# Shaping a nanobody against a Nocardioides rhodanese domain-containing protein

A glutamate on a helix, with a tryptophan and arginines nearby, marked the binding site on this rhodanese domain-containing protein from Nocardioides. Every structure and outcome below reflects a computed view of the interface, and none was measured in a laboratory.

Target sequence: MSLEDRRDAAPARRVTADDVTDAVLCGSWVIDLRDRQRYAEAHVPGTVNVEWSADFATYVGWLVPWHDDIVLLSDSPDLLEPALRDLARIGIDGVGTHVLSPEPPPASYRRVEWADYLAADPAHRRVLVDVRDADEHERAHLPGAIHVPLHDVERIGPTLPSGELWVHCRSGRTAAVAASLFQRLGRAVVHIDDRWDRVADRAVPHGSRAA

Starting nanobody: EVQLVESGGGVVQPGGSLRLSCAASGFTIRRFPMYWYRQAAGIERELIAEITRRGSIYYVDSVKGRFTISRDNSENTMYLQMNSLRAEDTGLYYCARVHYLKLTSSSGNPLDNLYWGQGTLVTVSS

A model of the two together, with the target as the first chain:
């Protein structure tokens, strides 16, 4: 039948919850495919959120070193097959899979909107992080925002000022990946899951070349 | 069980050199970003060097050009070569790695989310 059956890749394998814990403890990449709202509410510590989308394999290819082991997490087996197929197309095989139990995992972070950022007490230490592309940040950004493109999170994250990282992008989607990466680096995070255009009128004046 | 053991500290004259080691057990050092922190009297531990999983390296400005971080994956050990030492380099030096199972919320002091070694004392004095 289908053309999909022509893969040469090593088959995926189901792993247990204990195997997932071991993968995290051994530094393997454990990637949770669930939507960013469910991830923020409860997730396995040390995992990375890359919600299923047409861009899934692109994010994974940016994040995961070649030949590193990957385990995929989902709350439904229906998402695992298309995710595995997309990874195989970029040469990633031998992937572990696990379907999460209904019991909520213990990690979380806040997921908020721009209104919450604007209302937050300025006396609390917080660091606004912009994970958009460099040209988007240079064109317009909020005062004090620090630019950290997604591909630089591991390099730059530990060097950011102390305080809670409030992570935003254009739509909230890339910021979810980044928030999970920053938390995986040990930073306290808040995911701003909201559109940039909601605050664009508060950005550094148009035509400014200074960040 | 994750353990980090620093060694190589000592007393050295200004301008001297020391090489610190961080022997890791219970995990594979290549799979994690690894850090060196130092703590001078009266201040919180500060990050001074990082080596990422991909081998990218960061130094704080005060040590850049004088300190070199490296790792030997076959010995599961990270190093900090410290040259041109100054009196202000005096302090306790720690290696550190993120404690993934402690990453349960977005609150608290981020330094509490790390595995730490015992520290090794570096004293730069005439």
């Amino acid at each position: 039948m289908s053309l999909e059956d022509r893969r040469d890749a090593a088959p995926a394998r189901r792993v247990t919850a204990d195997d997932v814990t071991d993968a995290v403890l051994c530094g393997s990449w454990v990637i949770d495919l669930r939507d960013r709202q469910r991830y923020a509410e409860a997730h396995v510590p040390g995992t990375v959120n890359v919600e299923w989308s047409a861009d899934f394999a692109t994010y994974v290819g940016w994040l995961v070193p070649w030949h590193d082991d990957i385990v995929l997490l989902s709350d439904s087996p229906d998402l695992l097959e298309p995710a595995l197929r997309d990874l195989a197309r970029i040469g990633i095989d031998g992937v572990g899979t696990h379907v999460l139990s209904p019991e909520p995992p213990p990690a979380s972070y806040r997921r908020v909107e721009w209104a919450d950022y604007l209302a937050a007490d300025p006396a609390h230490r917080r660091v606004l992080v912009d994970v958009r592309d460099a040209d988007e940040h240079e064109r317009a950004h909020l005062p004090g925002a620090i630019h950290v493109p997604l591909h630089d999170v591991e390099r730059i994250g530990p060097t950011l000022p102390s305080g809670e990282l409030w992570v935003h992008c254009r739509s909230g989607r890339t910021a979810a990946v980044a928030a999970s990466l920053f938390q995986r680096l040990g930073r306290a995070v808040v995911h701003i899951d909201d559109r940039w255009d909601r605050v664009a009128d508060r950005a550094v004046p148009h035509g400014s070349r200074a960040a | 069980e994750v353990q980090l053991v620093e060694s190589g500290g000592g007393v050295v004259q200004p301008g001297g050199s020391l090489r610190l080691s961080c022997a890791a057990s219970g995990f594979t050092i290549r799979r994690f970003p690894m850090y060196w922190y130092r703590q001078a009297a009266g201040i919180e531990r500060e990050l001074i060097a990082e080596i990422t999983r991909r081998g990218s390296i960061y130094y704080v400005d005060s040590v850049k050009g004088r300190f070199t971080i490296s790792r030997d994956n076959s010995e599961n050990t990270m190093y900090l070569q410290m040259n041109s030492l100054r009196a202000e380099d005096t302090g306790l030096y720690y290696c550190a790695r993120v404690h993934y199972l402690k990453l349960t919320s977005s609150s608290g002091n981020p330094l509490d989310n790390l595995y730490w070694g015992q520290g090794t004392l570096v004293t730069v004095s005439s």

Numbering runs sequentially along each chain and follows no antibody scheme. That glutamate, the target's E154, formed a salt bridge with R53 in the binder's CDR2. Each step mutated the best design so far, called the baseline.

## CDR3 and the contacts around target E154

Step 1 introduced V98K and Y100W in CDR3. Against the baseline, the variant lost heavily on predicted affinity. Binder V98 had rested on target L185, and Y100 on target V24, G46 and R184. The variant could not be placed reliably. A charge beside leucine or a bulkier ring might each have been responsible.

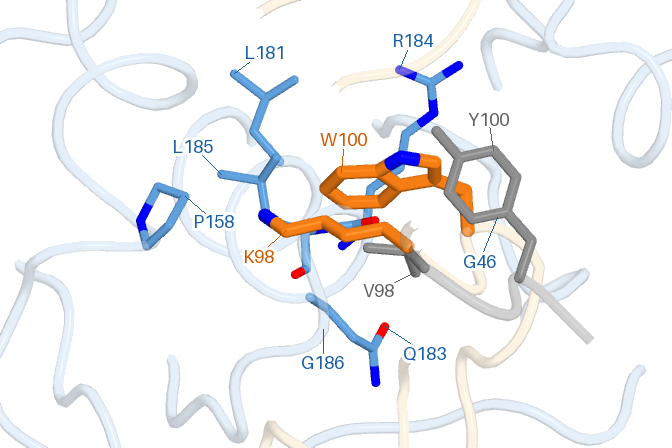
V98K and Y100W overlaid on the earlier pose near target G46, R184 and L185, with old side chains gray, new ones orange and target residues blue. In every panel, a dashed line is a polar contact in that particular model; a bond that most other predictions lack is treated as absent in the text.

Step 2 paired P33K in CDR1 with R53K. Predicted association deteriorated sharply, leaving no dependable pose. Both original residues had touched target E154, and R53 also met target W29 and the G27 backbone. Lysine keeps arginine's charge but lacks its flat, hydrogen-bonding guanidinium group, which may have mattered, as may losing the rigid proline.

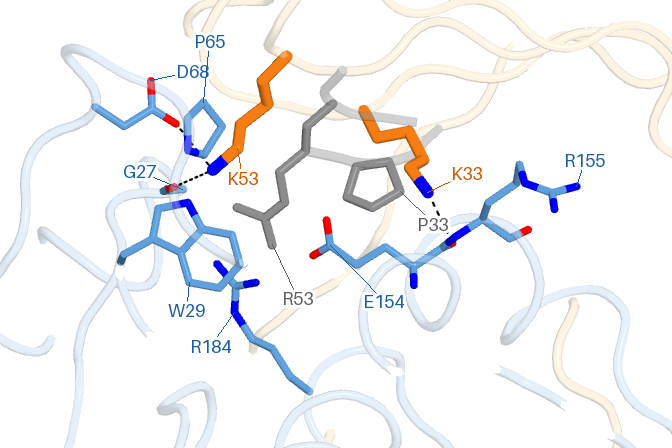
P33K and R53K near target G27, W29 and E154.

Step 3 made R97E and Y100D in CDR3, which were strongly detrimental to modelled binding. Binder R97 had only grazed target L25, whereas Y100 had packed against the site. No trustworthy pose emerged, but aspartate was plausibly a poor replacement for a ring beside target V24.

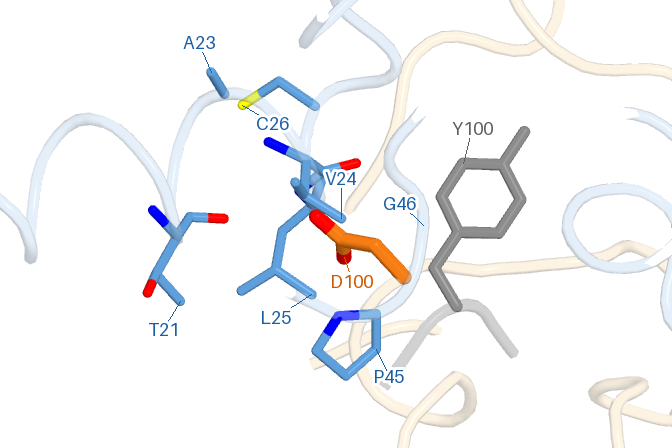
Y100D overlaid on the earlier pose near target V24, L25 and G46.

## The middle of CDR3

Step 4 introduced S105D and S106D. The variant won on predicted affinity and became the baseline. Binder D105 only brushed target A188, and position 106 gave up its contact with that residue, so direct contacts did not explain the gain. Elsewhere, binder R53 and Y100 gained backbone hydrogen bonds with target E154 and G46, respectively, and binder L101 reached target V24, suggesting that the loops had resettled.

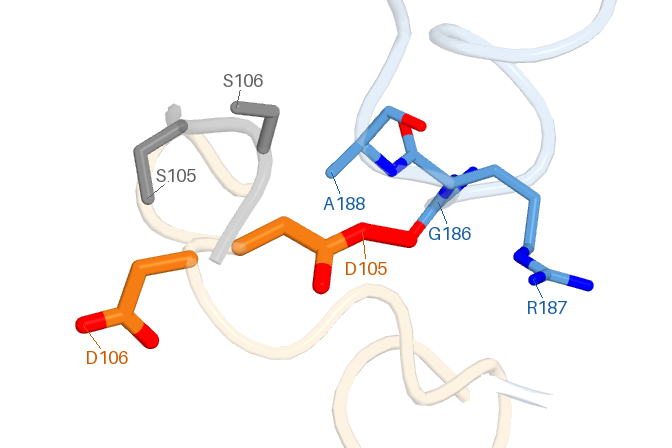
S105D and S106D near target G186, R187 and A188, with the old binder overlaid on the new pose.

Step 5 combined L101A with the reversion D105S, and computed association weakened greatly. Binder L101 had covered target V24, L25 and P45. Alanine kept no stable contact, while the restored serine touched target S108. Uncovering that hydrophobic patch was a likely cost, although the reversion may have contributed.

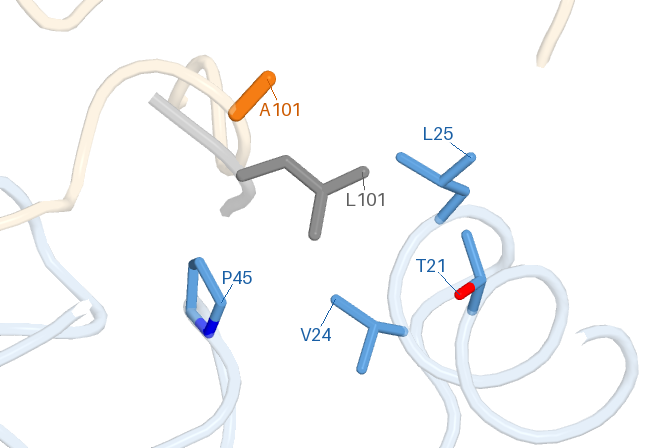
L101A near target V24, L25 and P45.

## Around target E154 and V24

Step 6 tried P33S and R53H, a pair predicted to be highly detrimental to binding. The complex had no reliable arrangement. Histidine, shorter than arginine and mostly uncharged, would struggle to keep the salt bridge to target E154, and serine may have loosened CDR1.

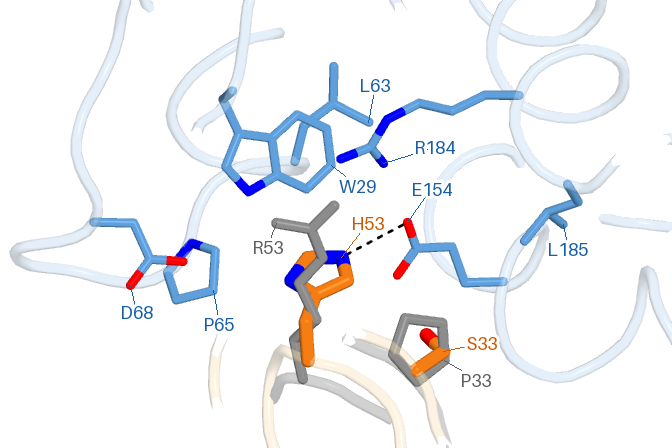
P33S and R53H near target W29, E154 and R184.

Step 7 joined P33L to S107Y in CDR3, and the variant fell far behind the baseline in predicted affinity. Leucine still touched target E154, and tyrosine met target E164, where serine had merely skimmed target G163. However, binder T52 lost its packing on E154 and binder R53 its backbone hydrogen bond there. The larger leucine may have displaced its neighbours.

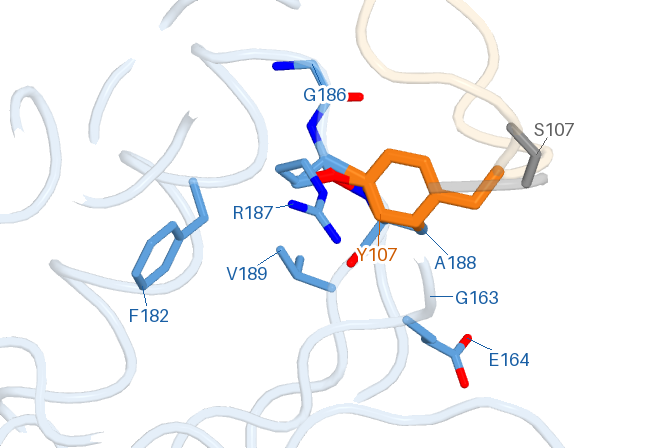
S107Y near target G163, E164 and A188.

Step 8 brought R53K and Y100D together, and modelled association worsened severely, with no credible pose. Binder R53's network around target E154 and binder Y100's packing on target V24 and R184 were both at stake. Each mutation had now fared badly with different partners, though neither had been tested alone.

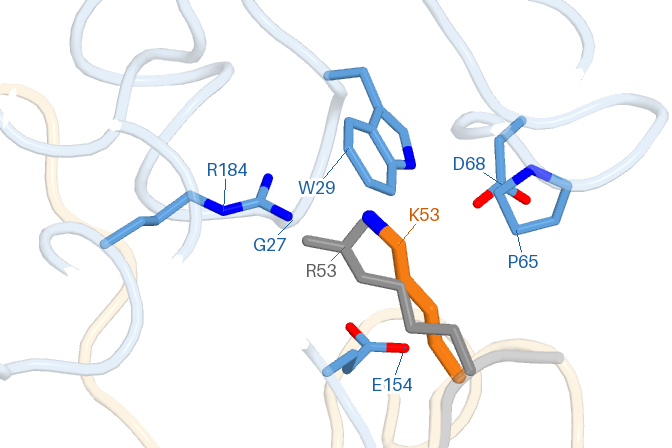
R53K overlaid on the earlier pose near target G27, W29 and E154.

Step 9 combined Y100R with D105S, which proved very harmful to predicted binding. The pose was too uncertain to read. Arginine would have put a positive charge where tyrosine had lain against target R184, so repulsion was one possibility, and the loss of binder D105 another.

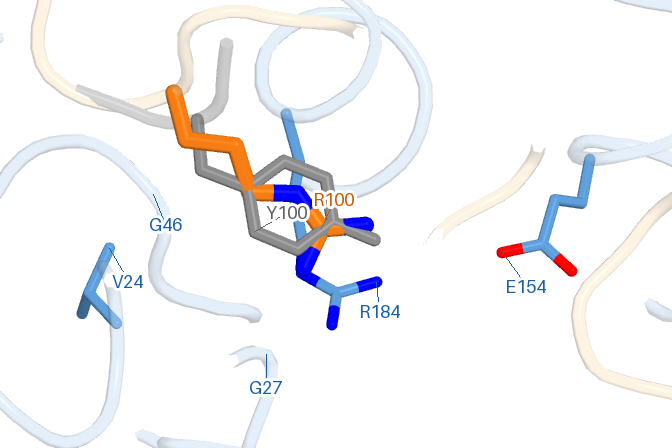
Y100R near target V24, G46 and R184.

Step 10 placed prolines in CDR3 with Y100P and T104P. The variant beat the baseline on predicted affinity and replaced it. Binder P100 lay against target V24 and L25 and kept the backbone hydrogen bond with target G46, so an aromatic ring was not required. Binder T104 had lacked a stable contact, whereas P104 nestled against target Q183, R187 and A188. Either proline may have helped through packing or by stiffening the loop.

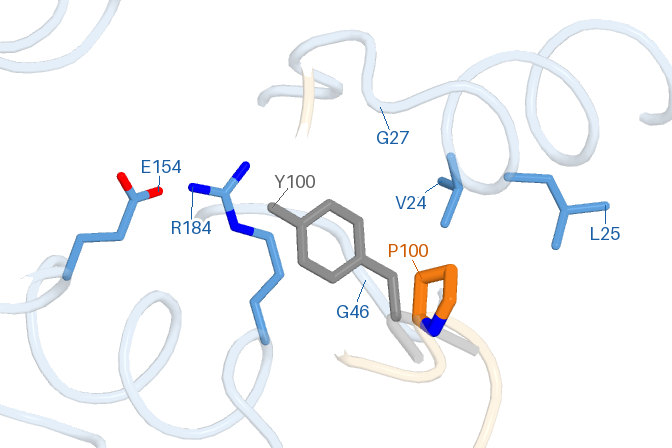
Y100P near target V24, L25 and G46.

## The CDR1 and CDR2 face

Step 11 introduced P33R and T52R, and predicted association deteriorated steeply. Both compact residues had sat against target E154, with T52 also touching target R155. No pose could be trusted. Although arginine complements glutamate, there was probably too little room, and R155 may have repelled it.

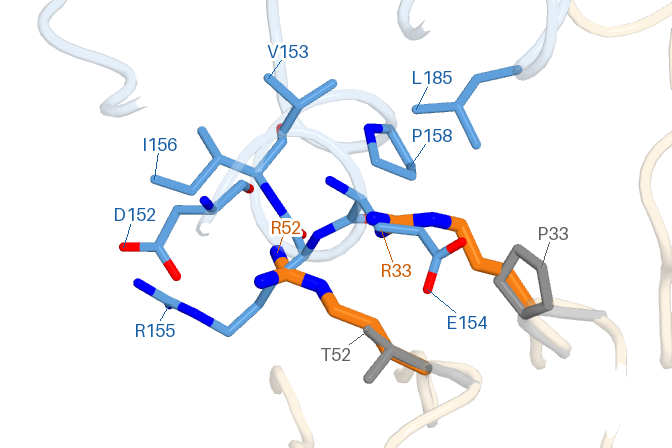
P33R and T52R overlaid on the earlier pose near target E154, R155 and P158.

Step 12 shortened side chains with F32A and E50S. For computed binding the pair was roughly neutral, and it was not kept. Binder position 32 let go of target C26 and G27, and position 50 of target R155. Binder R53 also lost its hydrogen bond to target G27, while binder R97 gained one to the target's L25 backbone. The lost contacts were apparently minor or compensated.

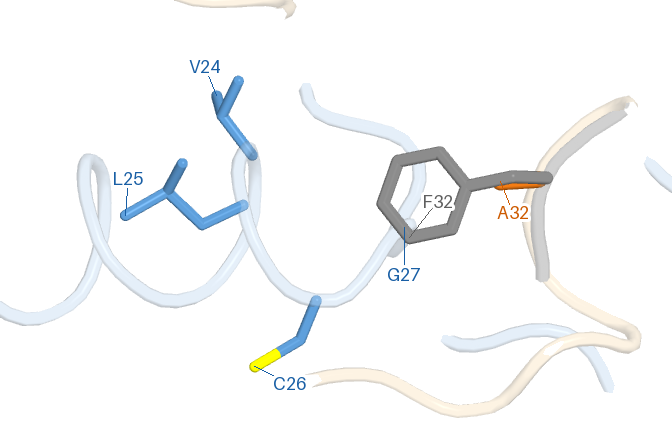
F32A near target C26 and G27.

Step 13 paired R54V in CDR2 with P110E in CDR3, and the variant lost by a wide margin on predicted affinity. Binder R54 had hydrogen-bonded to the backbone of target W62 and L63 and leaned on target P65. Valine's side chain cannot make such bonds. Binder P110's packing on target S162 and R187 was also at risk, and the unresolved pose left the cause open.

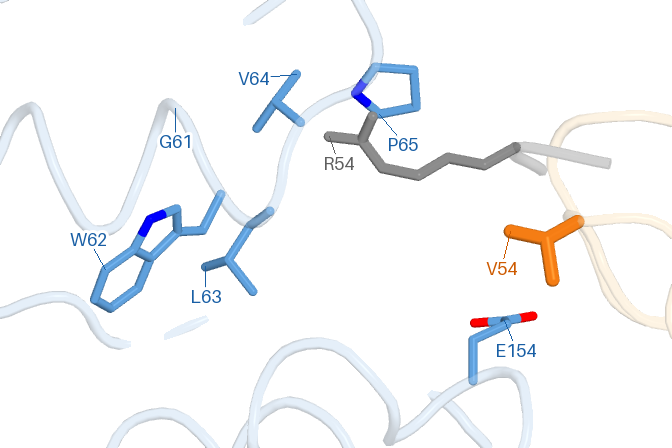
R54V near target W62, L63 and P65.

Step 14 tried R54L with N113H in CDR3. Modelled association declined drastically, again without a dependable pose. Leucine, like valine, offers no side-chain donor to backbone carbonyls. Histidine may also have disrupted the hydrogen bond from binder N113 to the target's G186 backbone.

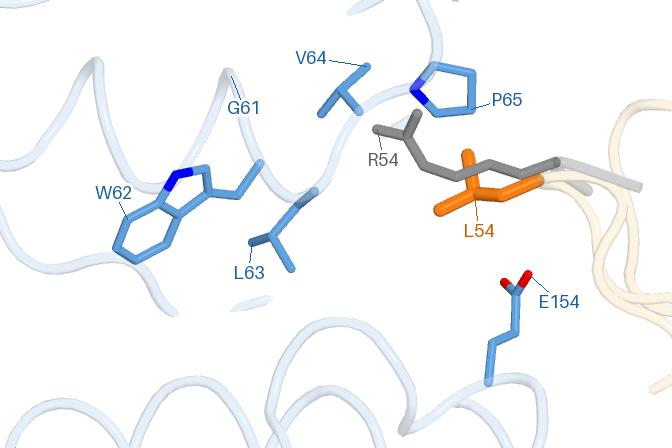
R54L overlaid on the earlier pose near target W62, L63 and P65.

## CDR3 beside target G163 and R187

Step 15 made I57L in CDR2 and G108D in CDR3, which were markedly detrimental to predicted binding. Binder position 57 only grazed target R155 before and after. Binder D108 formed a salt bridge with target R125, but glycine's backbone hydrogen bond with target G163 disappeared. The loop may have needed glycine's conformational freedom more than an added ion pair.

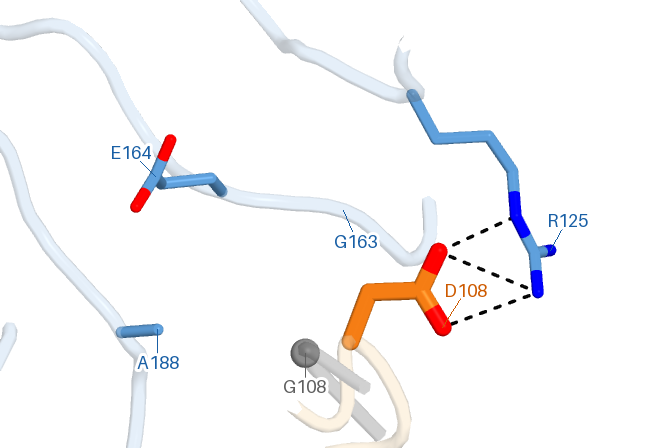
G108D near target R125 and G163.

Step 16 combined D106S with P110I. This variant won on predicted affinity and was carried forward. Binder P110 had touched target S162 and R187, whereas isoleucine kept R187 and reached target P158, a suitable nonpolar partner. The restored binder S106 made only glancing contacts. The new packing may have outweighed the loss of contacts from binder L101 to target V24 and from binder G108 to target G163, though the reversion could also have helped.

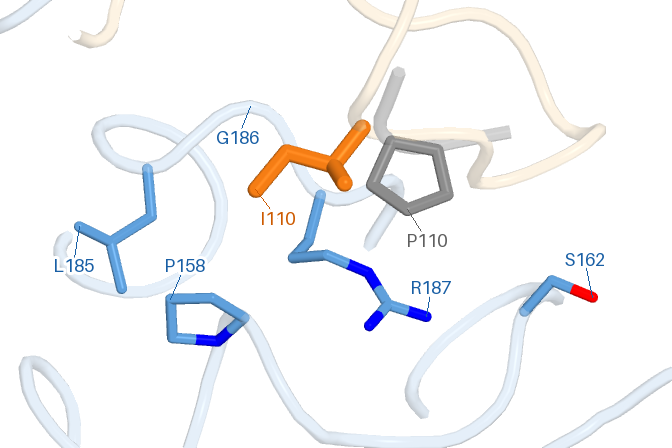
P110I near target P158, S162 and R187.

## The whole interface

The best design overall carried Y100P, T104P, S105D and P110I. Its predicted binding was far better than the start's, and its interface was modelled with confidence.

Final nanobody: EVQLVESGGGVVQPGGSLRLSCAASGFTIRRFPMYWYRQAAGIERELIAEITRRGSIYYVDSVKGRFTISRDNSENTMYLQMNSLRAEDTGLYYCARVHPLKLPDSSGNILDNLYWGQGTLVTVSS

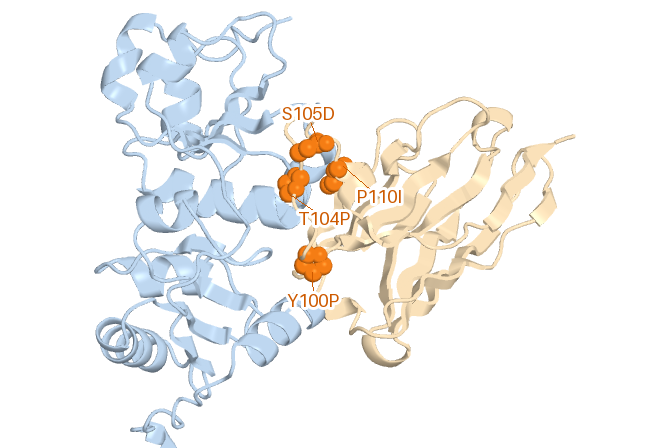
The final complex, with the target pale blue, the binder pale orange and side chains that differ from the start as orange spheres.

The predictions favored arginines at binder positions 53 and 54, the first against target E154 and W29 and the second bonding to the target backbone from W62 to V64. Beside them, they preferred compact P33 and T52, while binder F32 and E50 could be trimmed with little change.

In CDR3, they favored nonpolar side chains: V98 on target L185, P100 and L101 around target L25, P104 by target Q183 and A188, and I110 between target P158 and R187. The best design also held D105, flexible G108 and hydrogen-bonding N113.

Since mutations came in pairs, individual preferences remained inferences. The predictions argued against charges at binder positions 98 and 100, extra bulk at 33 and 52, replacing either CDR2 arginine, and shortening L101.